# Refining a minibinder against a Rhodoferax DUF4878 protein

A lone glutamate stood out on an otherwise largely nonpolar, methionine-rich site of the target, a DUF4878 domain-containing protein from Rhodoferax. Every structure and binding effect described here was inferred by computation, not observed in an experiment.

Target sequence: MHFTFKPLHILFATGTLLMLSACGGAPSEGDIKTAIEKQMTAEAKGMAQMGGKQASDMMKNLLPEIKSVKKIGCKEDGEKAYKCDVEMEVSQMGNTNKGIAPIRFVKGSDGWIASK

Starting binder sequence: QVEAIVKIFEYLQEYLRKRGSADEETERELHDEFAKLARENGVDLSDDQIEHLVRLAALVYMLIQ

This is the structural model for those sequences.
Amino acid sequence: MHFTFKPLHILFATGTLLMLSACGGAPSEGDIKTAIEKQMTAEAKGMAQMGGKQASDMMKNLLPEIKSVKKIGCKEDGEKAYKCDVEMEVSQMGNTNKGIAPIRFVKGSDGWIASK
Amino acid sequence: QVEAIVKIFEYLQEYLRKRGSADEETERELHDEFAKLARENGVDLSDDQIEHLVRLAALVYMLIQ
């Protein structure tokens, strides 16, 4: 009844590995900068509330300035979470550093939250 | 007092850089070391203030590693 079964190895692989780096839901460069600055500001605010002007002056000396942010790429890392490679130029206490750091971002109700 | 705290903070940032990690154990060590150095330098910081400084140090480490 049956003739030869042609073992044609038509690989479906050519179309299956697509743009896994698509960042449709990932944080924007603006979201990244905002999340980091918000977290730094929260620590400064908590400190200032407990110590007045002296604590406020201390935090001004310690707080970094984010001079530039470039999103190199992000990938999904759980529900509403992305691990991103972020190039940043950061100035703190008179020193400026520029480099790429891996940072995890989780989307909360009030925006993105940076974590390790 | 501000100048002393800034110097302590710089010291602990270098500690993190050399350690190469900021996990939970490292953050507890930072908290204890910060408290110790503050006492030794006559700086009066509450536990909550030290916690904010430790969180900031860990955040900065994440940014510039």
């Amino acid at each position: 009844m049956h003739f030869t079964f042609k073992p044609l190895h038509i690989l479906f692989a050519t179309g299956t590995l697509l743009m896994l780096s698509a960042c449709g839901g990932a944080p924007s460069e603006g979201d990244i900068k905002t999340a980091i600055e918000k977290q730094m500001t929260a620590e400064a605010k908590g400190m200032a509330q407990m110590g007045g002007k002296q604590a406020s002056d201390m935090m001004k000396n310690l707080l970094p300035e984010i001079k530039s942010v470039k999103k190199i790429g992000c990938k999904e890392d759980g529900e509403k979470a992305y691990k991103c490679d972020v190039e940043m130029e950061v100035s703190q206490m008179g020193n400026t550093n520029k480099g790429i750091a891996p940072i995890r971002f989780v989307k909360g109700s009030d925006g993105w939250i940076a974590s390790k | 007092q501000v100048e002393a705290i800034v110097k302590i903070f710089e010291y602990l940032q270098e500690y993190l850089r050399k350690r190469g990690s900021a996990d939970e154990e490292t953050e507890r060590e930072l908290h204890d070391e910060f408290a110790k150095l503050a006492r030794e330098n006559g700086v009066d910081l509450s536990d909550d203030q030290i916690e904010h400084l430790v969180r900031l140090a860990a955040l900065v480490y994440m940014l510039i590693q």

The 65-residue binder had three helices. Its third ran past that glutamate, the target's Glu43, and made most of the contacts, while its first lay along the target's Met58, Leu62 and Met93. Each round altered the binder and compared the result with the reference, the best design so far.

Round 1. Leu16Val changed a first-helix residue with no lasting target contact, and Leu59Phe changed a third-helix residue resting on the target's Gln39 and Met40. The pair underperformed in silico. Val16 stayed clear of the target, while Phe59 kept both partners and added Ile36 and Ala114. These extra contacts did not explain the decline.

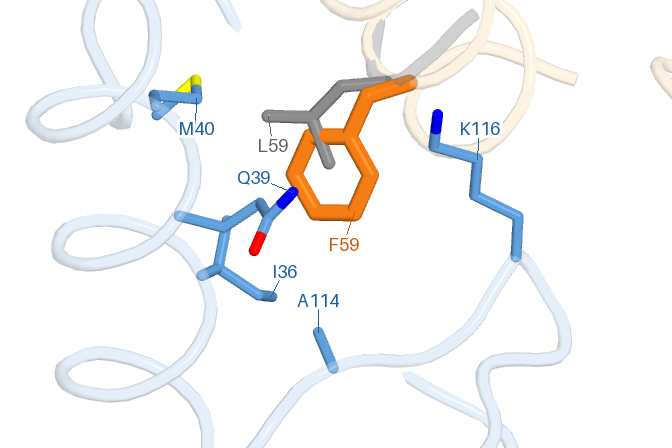
Leu59Phe near the target's Ile36, Gln39, Met40 and Ala114, with the old side chain gray, the new one orange and target residues blue. These views use one predicted model apiece and draw its polar contacts as dashes; the text follows the consensus of the predictions, so the two can differ.

Round 2. Val6Thr replaced a first-helix contact with the target's Asn61 and Leu62, and Leu63Ile a third-helix contact with its Ile36 and Met88. This design outperformed the starting binder in silico and became the reference. Thr6 hydrogen-bonded to Asn61, and Ile63 reached the target's Pro64 and Val90 as well as both earlier partners. The added hydroxyl, a better fit of the branched isoleucine, or both may have helped.

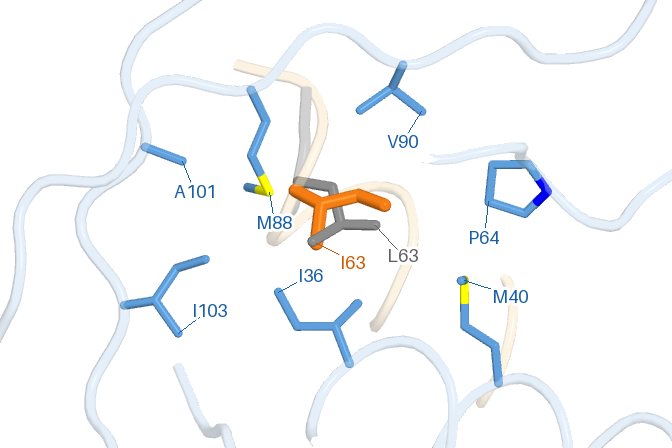
Leu63Ile among the target's Ile36, Pro64, Met88 and Val90.

Round 3. Ser46Val altered a loop residue that grazed the target's Met50. His52Ser shortened a third-helix residue that hydrogen-bonded to the target's Glu43 and lay against Gly46 and Met47. In silico, the variant underperformed. Val46 made no lasting contact, and Ser52 kept the hydrogen bond but lost the packing, suggesting that the histidine ring offered more than a polar group.

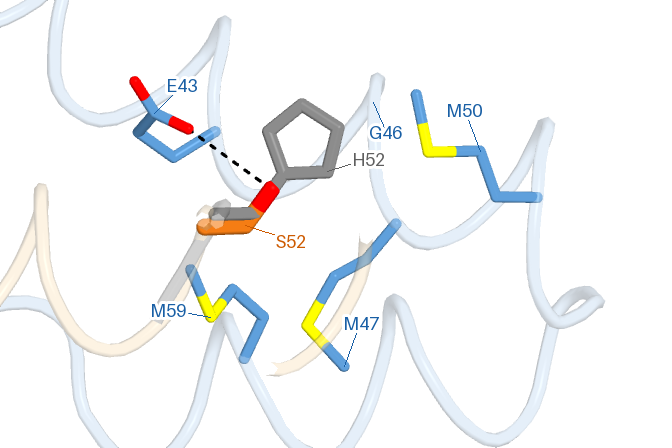
His52Ser beside the target's Glu43, Gly46 and Met47.

Round 4. Gln13Leu and Leu16Ala both fell in the first helix, where Gln13 hydrogen-bonded to the target's Gln92 and Leu16 had no steady partner. Together they underperformed in silico. Leu13, unable to form that bond, only brushed Gln92. The lost bond was one plausible cost, and poorer packing within the binder around Ala16 was another.

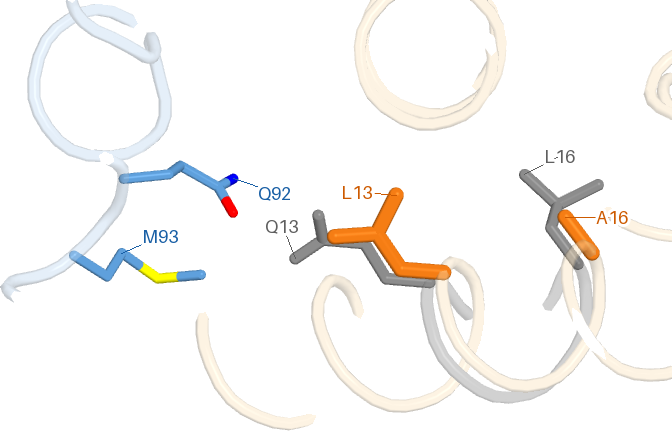
Gln13Leu and Leu16Ala, shown with the target's Gln92 and Met93.

Round 5. Gln13Tyr again replaced the partner of the target's Gln92, while Glu27Arg reversed a second-helix charge that formed a salt bridge with the target's Lys116. The result underperformed the reference in silico. Neither new residue held a target contact. Tyrosine apparently could not reproduce the glutamine's bonding geometry, and arginine could not form a salt bridge with lysine.

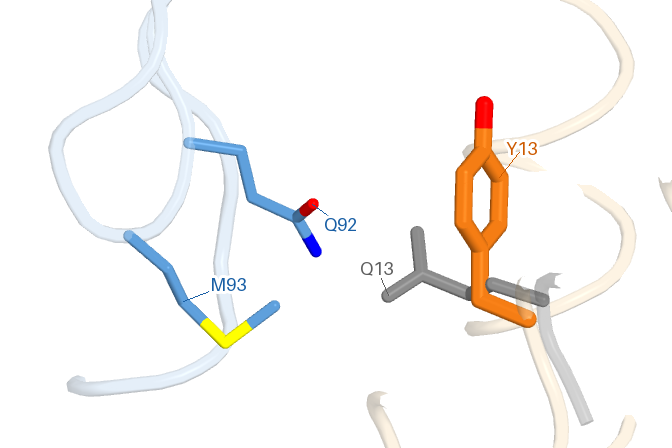
Gln13Tyr near the target's Gln92 and Met93.

Round 6. His52Gln replaced the ring beside the target's Glu43, Gly46 and Met47, and Ile63Leu restored leucine where isoleucine touched the target's Ile36, Pro64, Met88 and Val90. This combination underperformed in silico. Gln52 kept its neighbours, added Met50 and bonded to both the side chain and backbone of Glu43. Leu63, however, lost Pro64 and Val90, which hinted, as in round 2, that isoleucine fitted better.

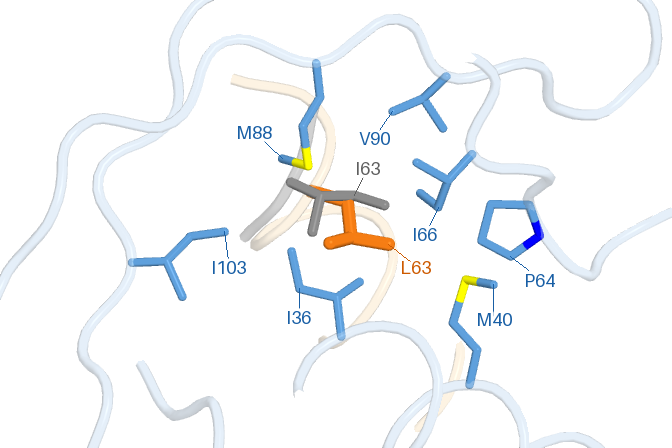
Ile63Leu among the target's Ile36, Pro64, Met88 and Val90.

Round 7. Leu53Val and Leu59Ile changed third-helix residues touching the target's Met47 and its Gln39 and Met40, respectively. The variant roughly matched the reference in silico and was not kept. Both new side chains retained their partners, so these positions seemed to tolerate similar aliphatic shapes.

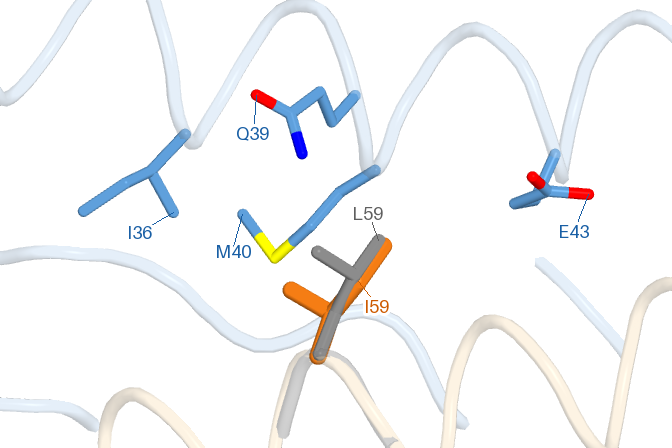
Leu59Ile beside the target's Gln39 and Met40.

Round 8. In the first helix, Val2Trp enlarged a residue resting on the target's Met58, and Thr6Val removed the hydroxyl bonded to its Asn61. The two changes underperformed in silico. Trp2 left Met58 and merely skimmed Asn61, while Val6 traded the hydrogen bond for contact with the target's Leu62. Either a poorly seated ring or the missing bond could have been responsible.

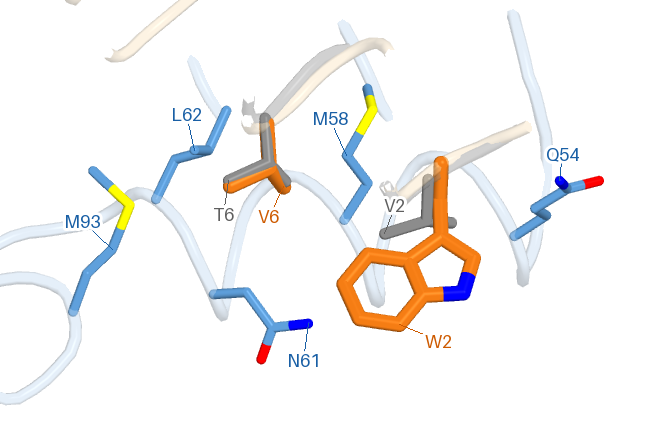
Val2Trp and Thr6Val near the target's Met58, Asn61 and Leu62.

Round 9. Gln49Leu changed a third-helix residue lying against the target's Met47 and Met50, and Leu56Ser one lying against the target's Met40 and Leu63. The design underperformed in silico by a wide margin. Leu49 kept both methionines, but Ser56 touched only the target's Met59, and the binder's Gln13 lost its hydrogen bond. A hydroxyl in such oily surroundings was probably costly.

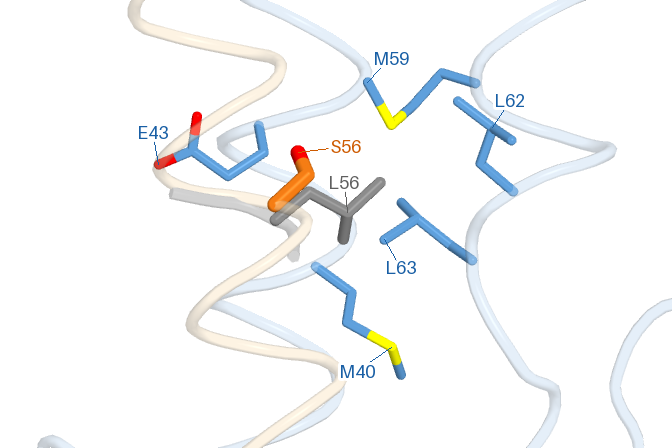
Leu56Ser among the target's Met40, Met59 and Leu63.

Round 10. Glu10Gln neutralized a first-helix residue touching the target's Met93, and Leu56Arg replaced the leucine against the target's Met40 and Leu63. In silico, this pair underperformed severely. The binder could not be placed reliably, so its contacts were unknown. Burying a long, charged arginine among nonpolar side chains seemed the likelier problem.

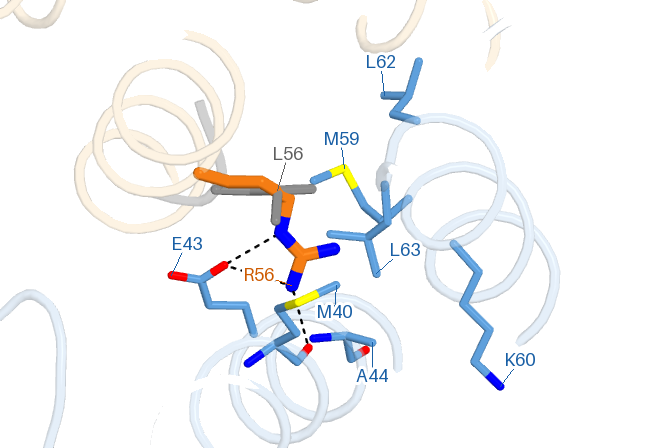
Leu56Arg, shown with the target's Met40, Met59, Leu62 and Leu63.

Round 11. Met62Gln replaced a third-helix side chain nestled against the target's Ile103, Ala114, Ser115 and Lys116, and Gln65Asp changed the terminal residue touching its Ala101. The variant greatly underperformed in silico. Gln62 made only a hydrogen bond to the backbone of Ser115, and Asp65 had no stable partner. One polar bond apparently could not replace methionine's broad, flexible packing.

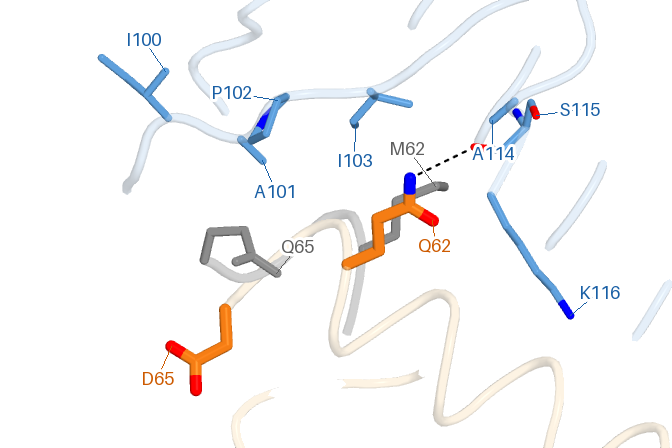
Met62Gln and Gln65Asp near the target's Ala101, Ile103, Ala114, Ser115 and Lys116.

Round 12. Ala22Val changed a loop residue in marginal contact with the target's Lys116, and Ile63Phe enlarged the residue among its Ile36, Pro64, Met88 and Val90. These changes underperformed in silico. The backbone of Val22 hydrogen-bonded to Lys116. Phe63 kept only Ile36 and took up the target's Ile103, Ala114 and Ser115, all of which the binder's Met62 lost. The ring seemed to have displaced its neighbour.

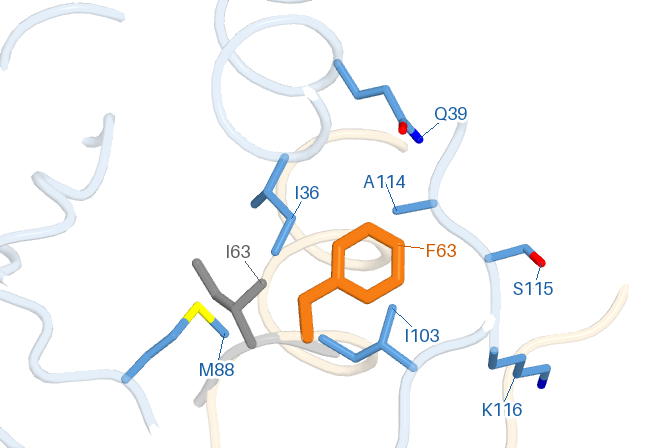
Ile63Phe near the target's Ile36, Met88, Ile103, Ala114 and Ser115.

Round 13. Ser46Tyr replaced the loop serine grazing the target's Met50, and Leu56Ala trimmed the side chain against the target's Met40 and Leu63. The pair outperformed the reference in silico and was carried forward. Tyr46 had no steady partner, Ala56 touched the target's Met59 and Leu63, and the binder's Arg55 gained a salt bridge to Glu43. Alanine may have let the helix settle while keeping the spot nonpolar, unlike serine or arginine, although its effect was not isolated.

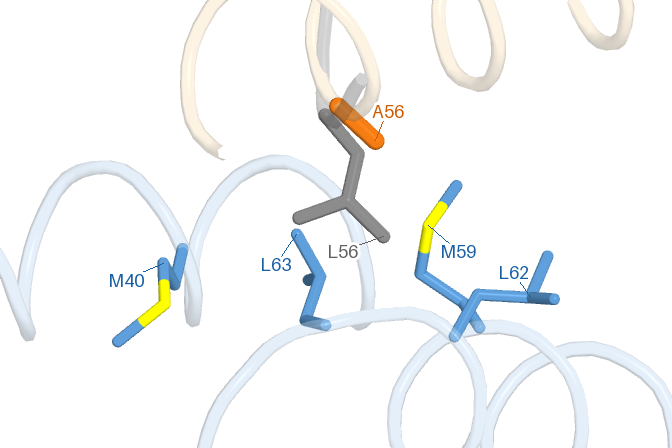
Leu56Ala among the target's Met40, Met59, Leu62 and Leu63.

Round 14. Val60Asp and Ile63Lys put charges into the third helix, where Val60 touched the target's Pro64 and Ile63 now touched Ile36, Pro64 and Met88. The design underperformed heavily in silico. No dependable binding arrangement emerged, probably because this hydrophobic patch could not compensate charged groups for the water they would shed.

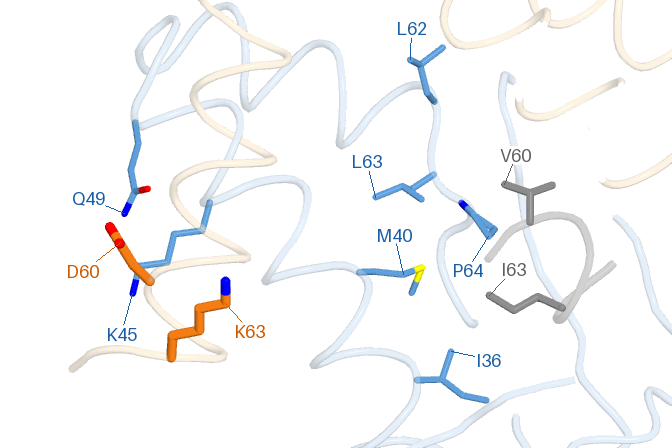
Val60Asp and Ile63Lys laid onto the earlier design's pose, near the target's Ile36, Met40 and Pro64.

Round 15. Leu53Tyr enlarged a third-helix residue that by now rested on the target's Met59, and Gln65Glu charged the terminal residue beside its Ala101. Outperforming the reference in silico, this variant replaced it. Tyr53 spanned the target's Met47, Met58, Met59 and Leu62, while Glu65 lightly touched Ala101, Pro102 and Lys116. Aromatic rings pack well against methionine, which made the tyrosine a plausible contributor. The binder's Met62 also gained a backbone hydrogen bond to Lys116.

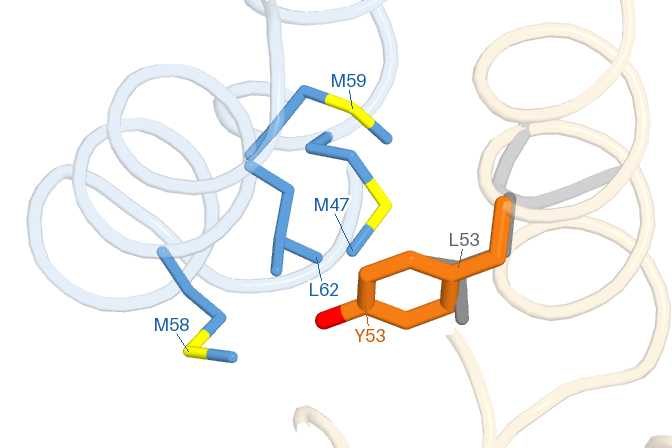
Leu53Tyr among the target's Met47, Met58, Met59 and Leu62.

Round 16. Phe9Arg replaced a first-helix ring lying on the target's Leu62, and Gln13Ala removed the amide bonded to its Gln92. A large in silico underperformance followed. The binder's placement became too uncertain to assign contacts. Losing both a nonpolar and a polar anchor may have unseated this helix.

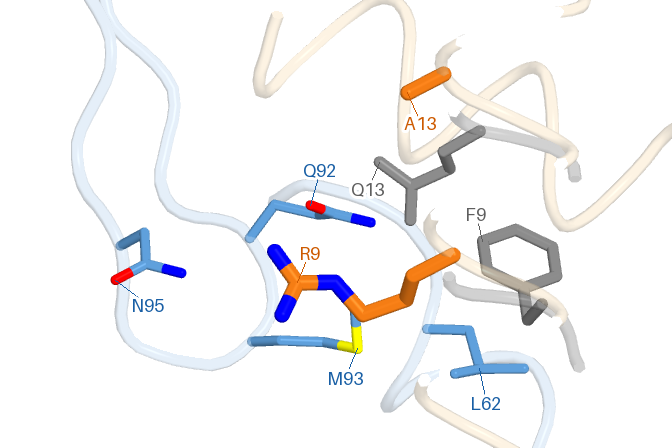
Phe9Arg and Gln13Ala laid onto the earlier design's pose, near the target's Leu62, Gln92 and Met93.

Round 17. Glu10His replaced the first-helix contact with the target's Met93, and Ile64Arg changed a third-helix residue that only skimmed its Val90 and Asn97. The variant underperformed in silico. His10 held no contact, Arg64 merely brushed Val90, Gln92 and Asn97, and the binder's Gln13 lost its bond to Gln92. The arginine seemingly offered little to offset those losses.

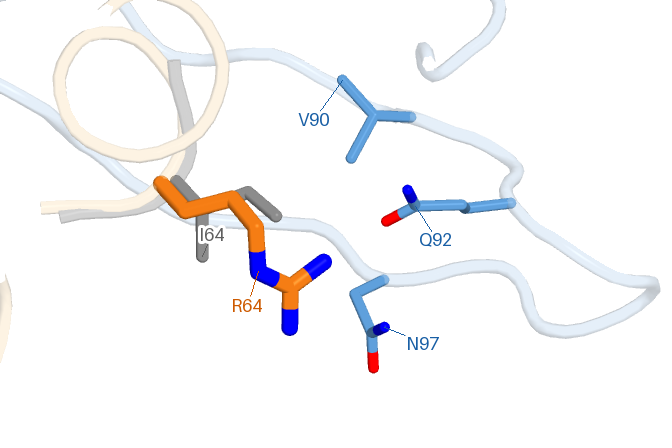
Ile64Arg near the target's Val90, Gln92 and Asn97.

Round 18. Ile5Val shortened a first-helix residue on the target's Met58, and Arg55Glu reversed the third-helix charge paired with its Glu43. In silico, the combination underperformed. Val5 still touched Met58, but Glu55 placed a negative charge next to Glu43. Repulsion in place of a salt bridge was the most natural explanation.

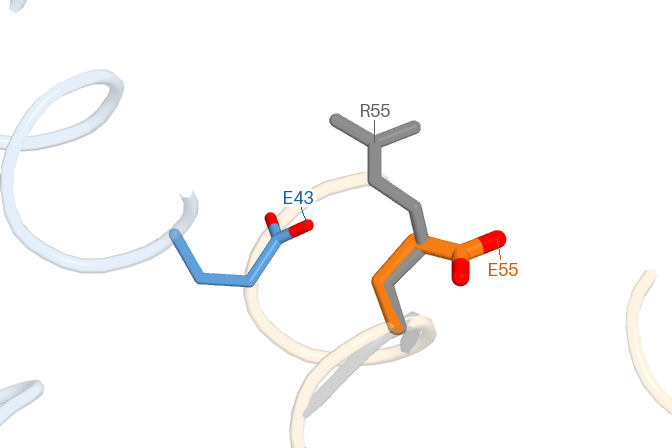
Arg55Glu beside the target's Glu43.

Round 19. In the third helix, Asp48Ala changed a residue touching the target's Met50, and Tyr53Met replaced the ring spanning the target's Met47, Met58, Met59 and Leu62. This pair underperformed in silico. Ala48 kept its contact, whereas Met53 retained only Leu62, supporting the idea that a broad ring suited the methionine cluster.

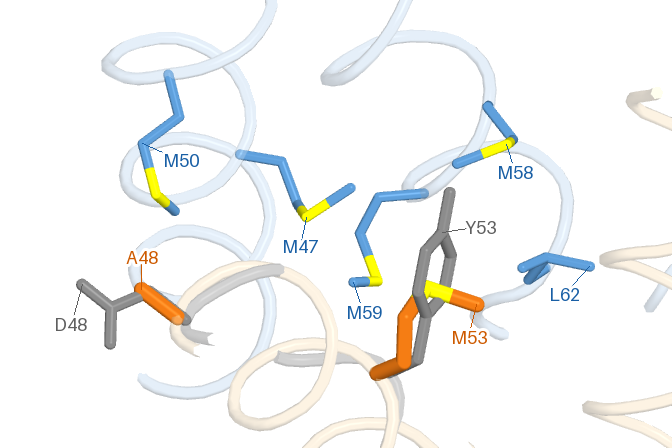
Tyr53Met and Asp48Ala near the target's Met47, Met50, Met58, Met59 and Leu62.

The best design was the round 15 reference, carrying Val6Thr, Ser46Tyr, Leu53Tyr, Leu56Ala, Leu63Ile and Gln65Glu. It far outperformed the starting binder in silico, and its interface was predicted with confidence.

Final binder sequence: QVEAITKIFEYLQEYLRKRGSADEETERELHDEFAKLARENGVDLYDDQIEHYVRAAALVYMIIE

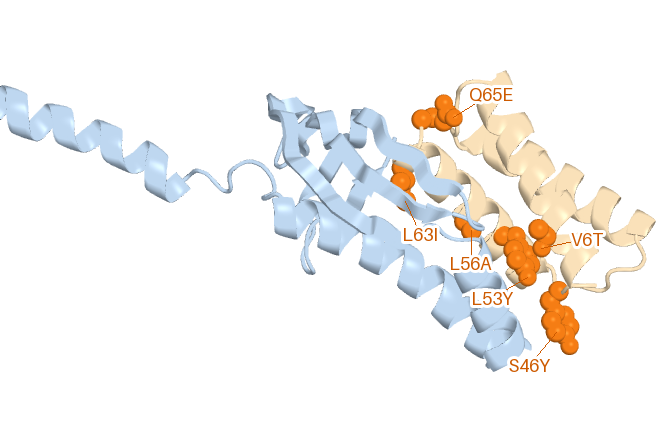
The whole final complex, with the target pale blue, the binder pale orange and side chains that differ from the start as orange spheres.

Because changes came in pairs, the preferences of single positions remained inferences. The predictions favored a mainly nonpolar third helix on the binder: an aromatic ring at 53 for the target's methionine cluster, alanine at 56, aliphatic residues at 59 and 60, methionine at 62 and isoleucine at 63. Around the target's Glu43, they favored histidine at binder position 52, offering both packing and a hydrogen bond, and a positive charge at 55. In the first helix, they favored keeping Val2 and Phe9 against the target's Met58 and Leu62, Glu10 against its Met93, and Gln13 bonded to its Gln92. They disfavored polar or charged side chains at binder positions 9, 56, 60, 62 and 63, bulky rings at 2, 59 and 63, and a negative charge facing the target's Glu43.